Shaping a small binder to a Hydrogenophilales nuclease

A tyrosine sits just past the end of a helix in this nuclease from an unclassified Hydrogenophilales bacterium, close to a strand that a 67-residue minibinder can pair with. All structures and binding effects here are computed, and none of the binders has been made or tested.

Target sequence: MDATNTQHKIRLAGIDSPEKSQPFGQVCKKSLSDLAYDHVASVESTKLDRYGRVIGKVLVNGQDVNLQQVRRGCGWHYKKYQNEQILDDRLIYNAAEESARASKVGLWADHEPVPPWEWRKVRRK

Starting binder: GSSDRRIRLRFTFREKDMSREQVRAAVVAQAEEVFEQFPGATSAELDGHLRRADGRIVPVARLRRTR

Backbone model:
């Protein structure tokens, strides 16, 4: 991780989103911002990660914003981190990702989308 | 535009995970980077809370920033 990834941004629990420099990254950053502006965005967190980032589920008007990002093709339900989610969330997020893939929405419109965890490895080199 | 765009973030941490001092520090840290994370915002309000074991949510910190 570079220094900008160790500063104080909110990470959406259970998902991994396209990087700022990655295809769909700016669109998905705007999508998240549009859900939060002029509302109260509640971030429910159990801890900070080792880089000082708040990891949490973001709620606006009782709606799970993390889930909305998955539905919009703006997040991968990252299987490596599923153990940090309650079972109901894991099942719902998995189904939402499967539906977004099938409907080719957002990042899934790309023929061969690169997951952010792989993008970070390639870009580092 | 020139329209104000406000971001309001309400963080809730569990008392078993975070002290009051840690919550205040986390809110300060988030406030320092809020306009990097939400670059279209012209102002921000950040509130930090603790959830007690009995389920009560108590306020710990509130910060306001203007770009």

The binder's first strand forms backbone hydrogen bonds with target D38, A41, V43 and S45. Its helix lies along target H8, K9 and I10, and the following loop meets the tyrosine, target Y37. Residues belong to the binder unless marked as the target's. Each step modifies the working design, the best so far.

The first step combines F38->S and A41->M in that loop. F38 rests against target S33 and Y37, and A41 touches the tyrosine and bonds to it through the backbone. Predicted affinity decreases, so neither is kept. S38 hydrogen-bonds to target Y37, but M41 lacks the backbone bond and several other contacts fade. A small hydroxyl may be poor compensation for an aromatic ring.

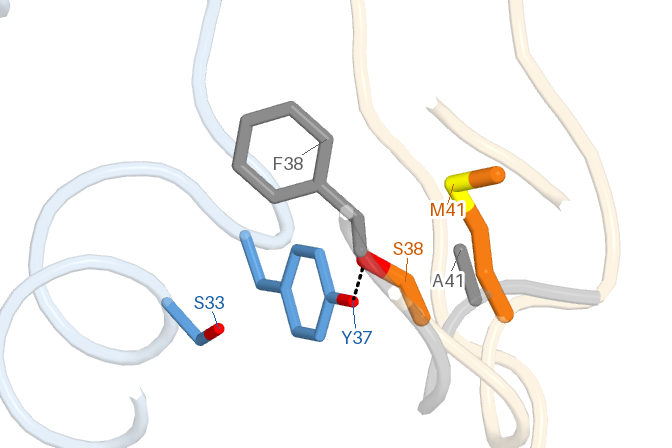
F38->S and A41->M beside target S33 and Y37, with old side chains gray, new ones orange and target residues blue. Dashes in these pictures mark polar contacts in a single prediction; some don't hold up in repeat predictions, and the text doesn't count them.

A29->R lengthens a helix residue that touches target H8. Predicted affinity is about the same, and alanine stays. The arginine leaves the histidine and bonds to the backbone of target G52, apparently an even trade.

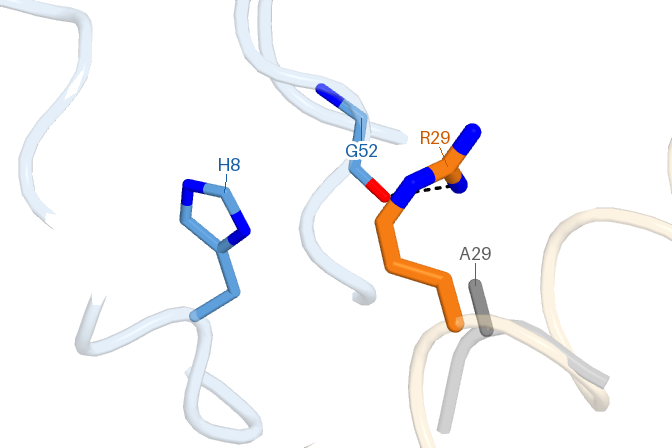
A29->R with target H8 and G52.

Q30->V replaces a helix glutamine that contacts target H8 and V54 and bonds to the H8 backbone. There is little change in predicted affinity, and glutamine is retained. Valine lies against target K9 and I10, where nonpolar contact may offset the missing bond.

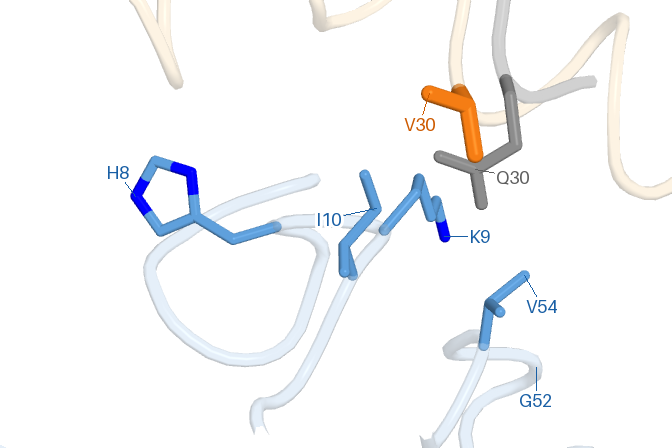
Q30->V among target H8, K9, I10 and V54.

R10->G and E33->Q come next. R10, in the strand, covers target V40, while E33, in the helix, meets target H8. Predicted affinity decreases and both are dropped. Q33 still meets the histidine, and G10 keeps the backbone pairing but loses the valine contact. Glycine also favors strands poorly, a plausible but unisolated cause.

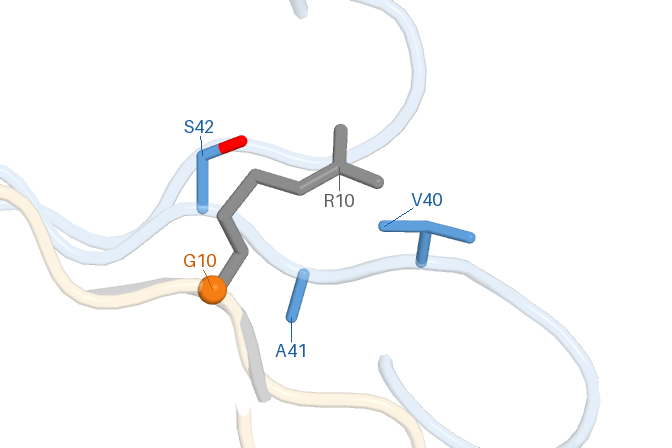
R10->G opposite target V40, A41 and S42.

I7->W enlarges a strand residue tucked against target A36 and Y37. The result is a large decrease in predicted affinity, so isoleucine stays. Tryptophan adds contact with target L32 and a hydrogen bond to target S33, yet F38 loses that serine, and G40 and A41 lose their bonds to target Y37. The bulky ring probably displaces the binder's own loop.

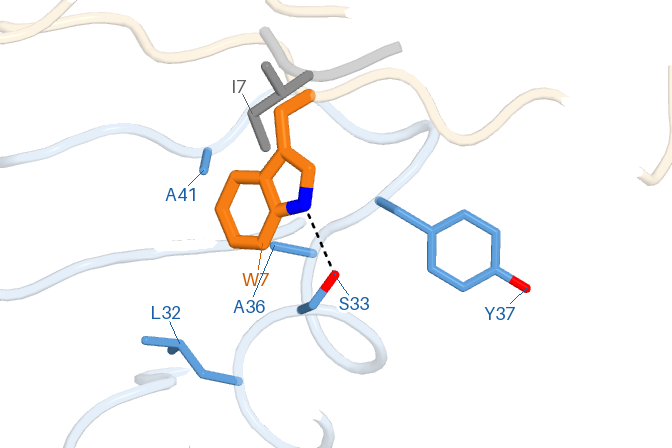
I7->W beside target L32, S33, A36 and Y37.

The next step pairs R5->H with E33->D. R5 starts the strand against target Y37, and E33 touches target H8. Predicted affinity increases, and both enter the working design. H5 keeps the tyrosine contact and adds a hydrogen bond to target D38, while the shorter D33 has no consistent partner. The compact histidine seems well placed for the aspartate, though neither substitution is tried alone.

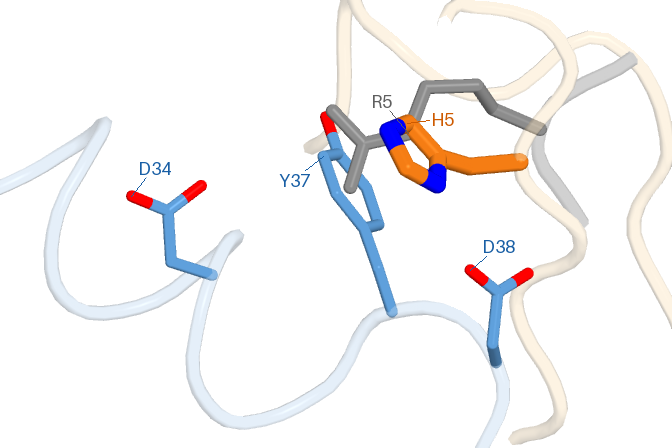
R5->H near target Y37 and D38.

R10->A, Q37->Y, F38->N and P39->D alter the strand, helix end and loop together. R10 touches target V40, Q37 target K9, and F38 target S33 and Y37, while P39 grazes target K29, S33 and Y37. Predicted affinity decreases sharply, and the set is discarded. The new tyrosine reaches target H8 and K9, but N38 and D39 hold nothing steadily, A10 loses the valine, and H5 and R6 release their bonds to target D38. The more polar loop may no longer support this end of the interface.

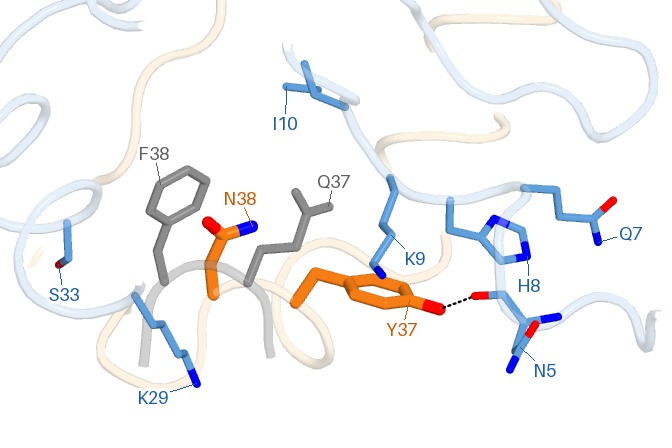
Q37->Y and F38->N near target H8, K9, K29 and S33.

T12->I changes a strand residue whose backbone pairs with target V43 and S45. Predicted affinity increases, and isoleucine is carried forward. The pairing persists, I12 lies against target E44, and R10 gains contact with target S42. Isoleucine preserves threonine's strand-friendly branching, and its greater nonpolar surface probably suits the face of the joined sheet.

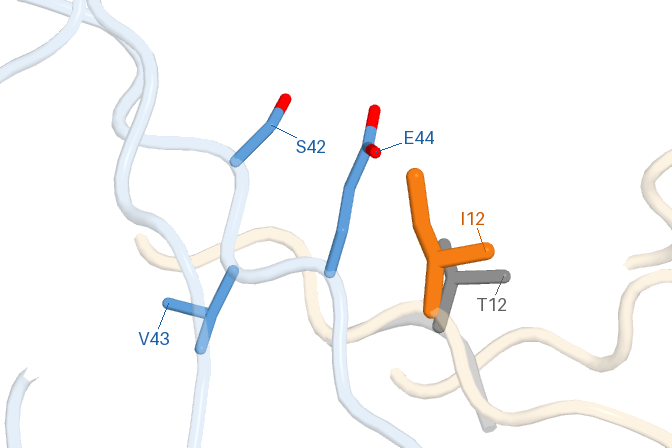
T12->I across from target S42, V43 and E44.

R14->K, Q30->E, D33->E and Q37->R follow. R14 touches target T46, D33 brushes target T6 and H8, and both glutamines bond to the target backbone, Q30 at H8 and Q37 at H8 and I10. A large decrease in predicted affinity rules the set out. K14 and E30 bond to the backbone of target T46 and I10 respectively, and E33 forms a salt bridge with target K9. However, R37 makes only glancing contact and H5 leaves target D38, losses that may outweigh the new charge pair.

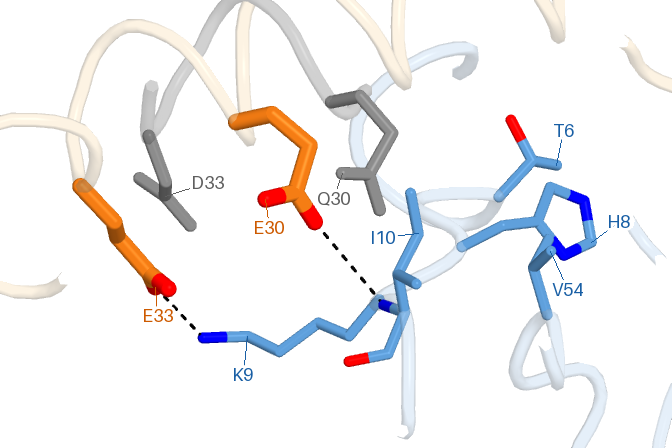
Q30->E and D33->E beside target H8, K9 and I10.

Another step combines H5->F, A29->S, Q30->F and D33->E. H5 engages target Y37 and D38, and the three helix residues gather around target H8. Predicted affinity decreases greatly, and none is adopted. The binder cannot be placed reliably, so its contacts are unknown. Phenylalanine cannot supply the side-chain hydrogen bonds of H5 or Q30, which may contribute.

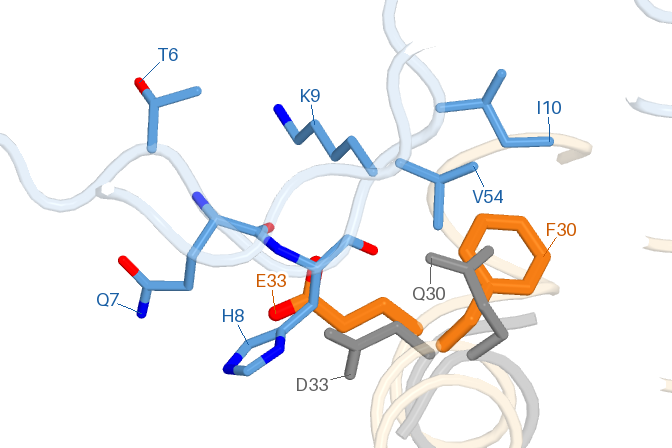
Q30->F and D33->E near target H8, K9 and I10.

Q22->E is tried with Q30->V. Q22, early in the helix, has no regular target partner, while Q30 bonds to target H8 and touches target V54. Predicted affinity decreases steeply, leaving the working design as it is. V30 again meets target K9 and I10 and E22 remains free, while H5, L9 and I12 lose contact surface with target D38, I10 and E44. Valine was neutral earlier, so the glutamate or the changed background may matter; the contacts do not settle which.

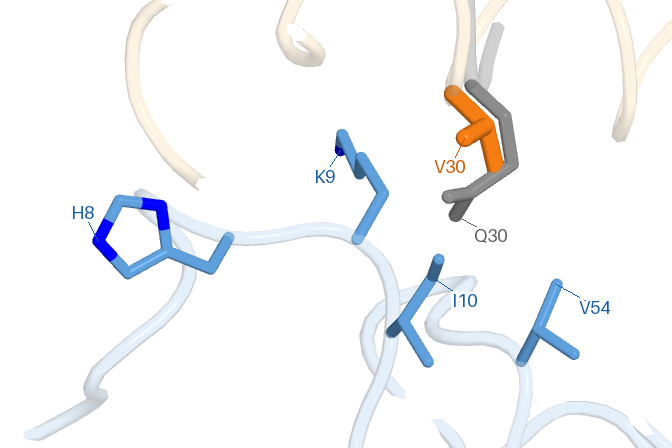
Q30->V with target H8, K9, I10 and V54.

L9->Q, R10->F and F13->Y change the strand, alongside E32->S in the helix. L9 touches target I10, R10 target S42, and F13 target S45 and V54, while E32 skims target H8. The decrease in predicted affinity is large, and all are set aside. No dependable binding arrangement emerges. Adding polar groups at positions 9 and 13, which face nonpolar target side chains, is one possible cause.

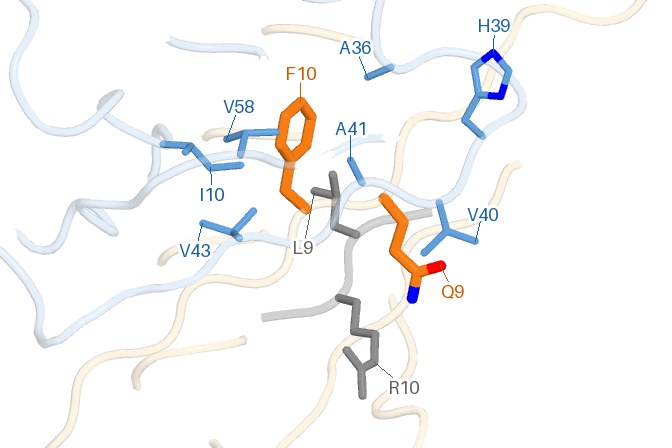
R10->F and L9->Q, overlaid on the earlier design's pose, near target I10, V40, A41 and V43.

H5->R and I12->T restore starting residues, accompanied by D17->N and Q30->L. H5 bonds to target D38, I12 touches target E44, D17 in the loop after the strand touches target T46, and Q30 bonds to target H8. Predicted affinity decreases markedly, and the variant is dropped. N17 bonds to the target T46 backbone and L30 meets target K9 and V54, but the other three interactions disappear. Undoing parts of two earlier gains probably accounts for some of the cost.

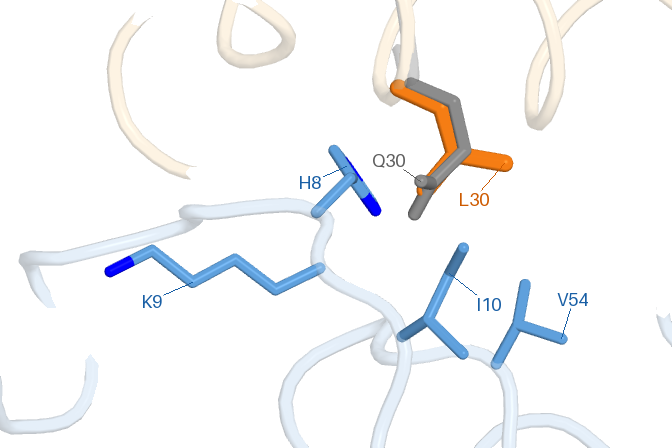
Q30->L among target H8, K9, I10 and V54.

M18->I, Q22->E, V23->G and H49->N are made together. M18, in the loop before the helix, touches target L48; Q22 and V23 in the helix and H49 in the second strand have no lasting target contact. Predicted affinity increases, and all four join the working design. I18 spreads along target S45, T46, K47 and L48, and R14 gains backbone pairing with target S45, although I12 leaves target E44. E22 just reaches target L48, while G23 and N49 stay clear. The branched isoleucine may secure this end of the strand, but its share cannot be separated.

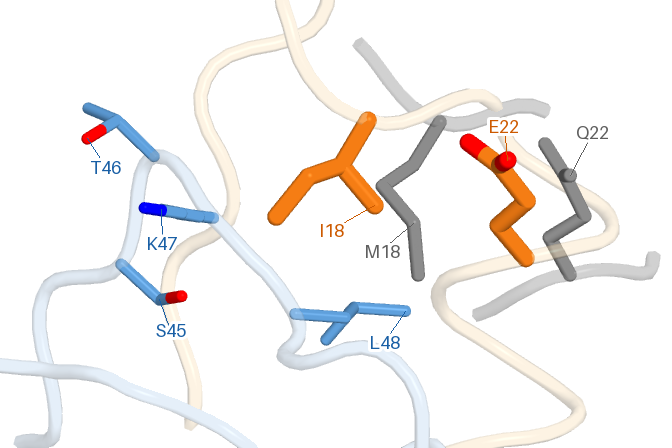
M18->I and Q22->E along target S45, T46, K47 and L48.

A29->Q revisits the alanine against target H8. Predicted affinity is essentially unchanged, so alanine remains. Glutamine bonds to target H8 and the backbone of target Y51, while L9 and Q37 lose their hold on target I10. As with arginine, gains and losses seem to cancel.

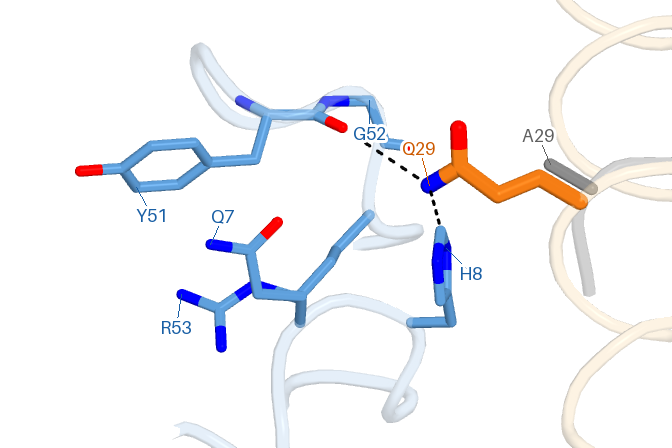
A29->Q near target H8 and Y51.

F11->L and I12->T change adjacent strand residues. F11 nestles among target I10, V43 and V54, and I12 pairs with the target backbone. Predicted affinity decreases, and neither is retained. L11 reaches only target V43, suggesting that it underfills the nonpolar patch, and H5 and Q30 lose their hydrogen bonds. T12 keeps the pairing and touches target E44, so that contact alone is unlikely to explain isoleucine's earlier advantage.

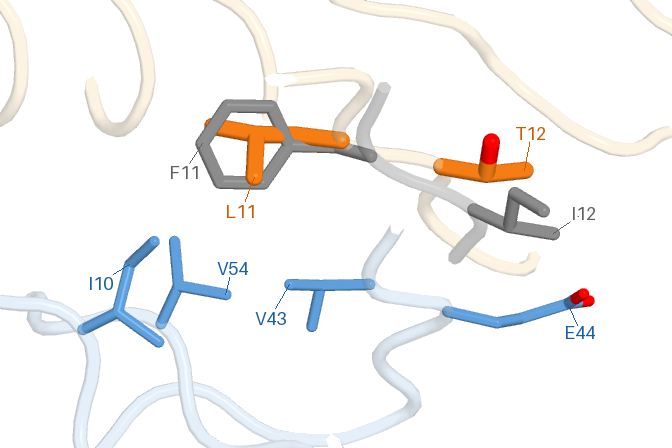
I12->T and F11->L with target I10, V43, E44 and V54.

R10->F and F11->K are combined with E36->Q and G40->L. R10 pairs with target A41 and V43, F11 fills the nonpolar patch, E36 in the helix bonds to target Q7 and K29, and the G40 backbone bonds to target Y37. Predicted affinity decreases heavily, and the set is rejected. The binder's position becomes uncertain. Burying lysine among hydrophobic residues is a likely penalty, and leucine may strain the loop.

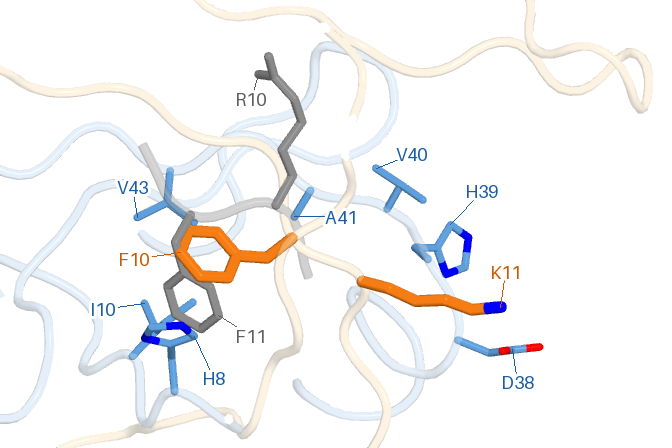
R10->F and F11->K near target I10, V40, A41 and V43.

The best design carries R5->H, T12->I, M18->I, Q22->E, V23->G, E33->D and H49->N. Its predicted affinity is far higher than at the start, and its interface is modelled with confidence, with D33 now bonding to target H8.

Final binder: GSSDHRIRLRFIFREKDISREEGRAAVVAQAEDVFEQFPGATSAELDGNLRRADGRIVPVARLRRTR

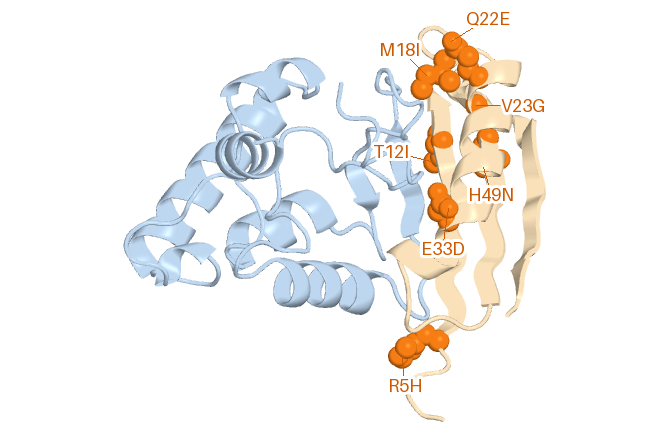
The final complex, with the target pale blue, the binder pale orange and side chains that differ from the start shown as orange spheres.

The predictions favor a binder strand paired with the target backbone from D38 to S45, with L9, F11 and F13 covering target I10, V43 and V54, and isoleucine at position 12. At one end, they favor a compact hydrogen-bonding residue such as H5 for target D38, a moderately sized I7, and an aromatic F38 against target Y37. At the other, they favor nonpolar I18 along target S45 to L48. In the helix, polar Q30, D33 and Q37 suit the exposed backbone of target H8 and I10, while position 29 tolerates longer side chains without predicted benefit. The clearest thing to avoid is tryptophan at position 7. Evidence from combined substitutions also argues against replacing R10, shrinking or charging F11, and putting a small polar residue in place of F38.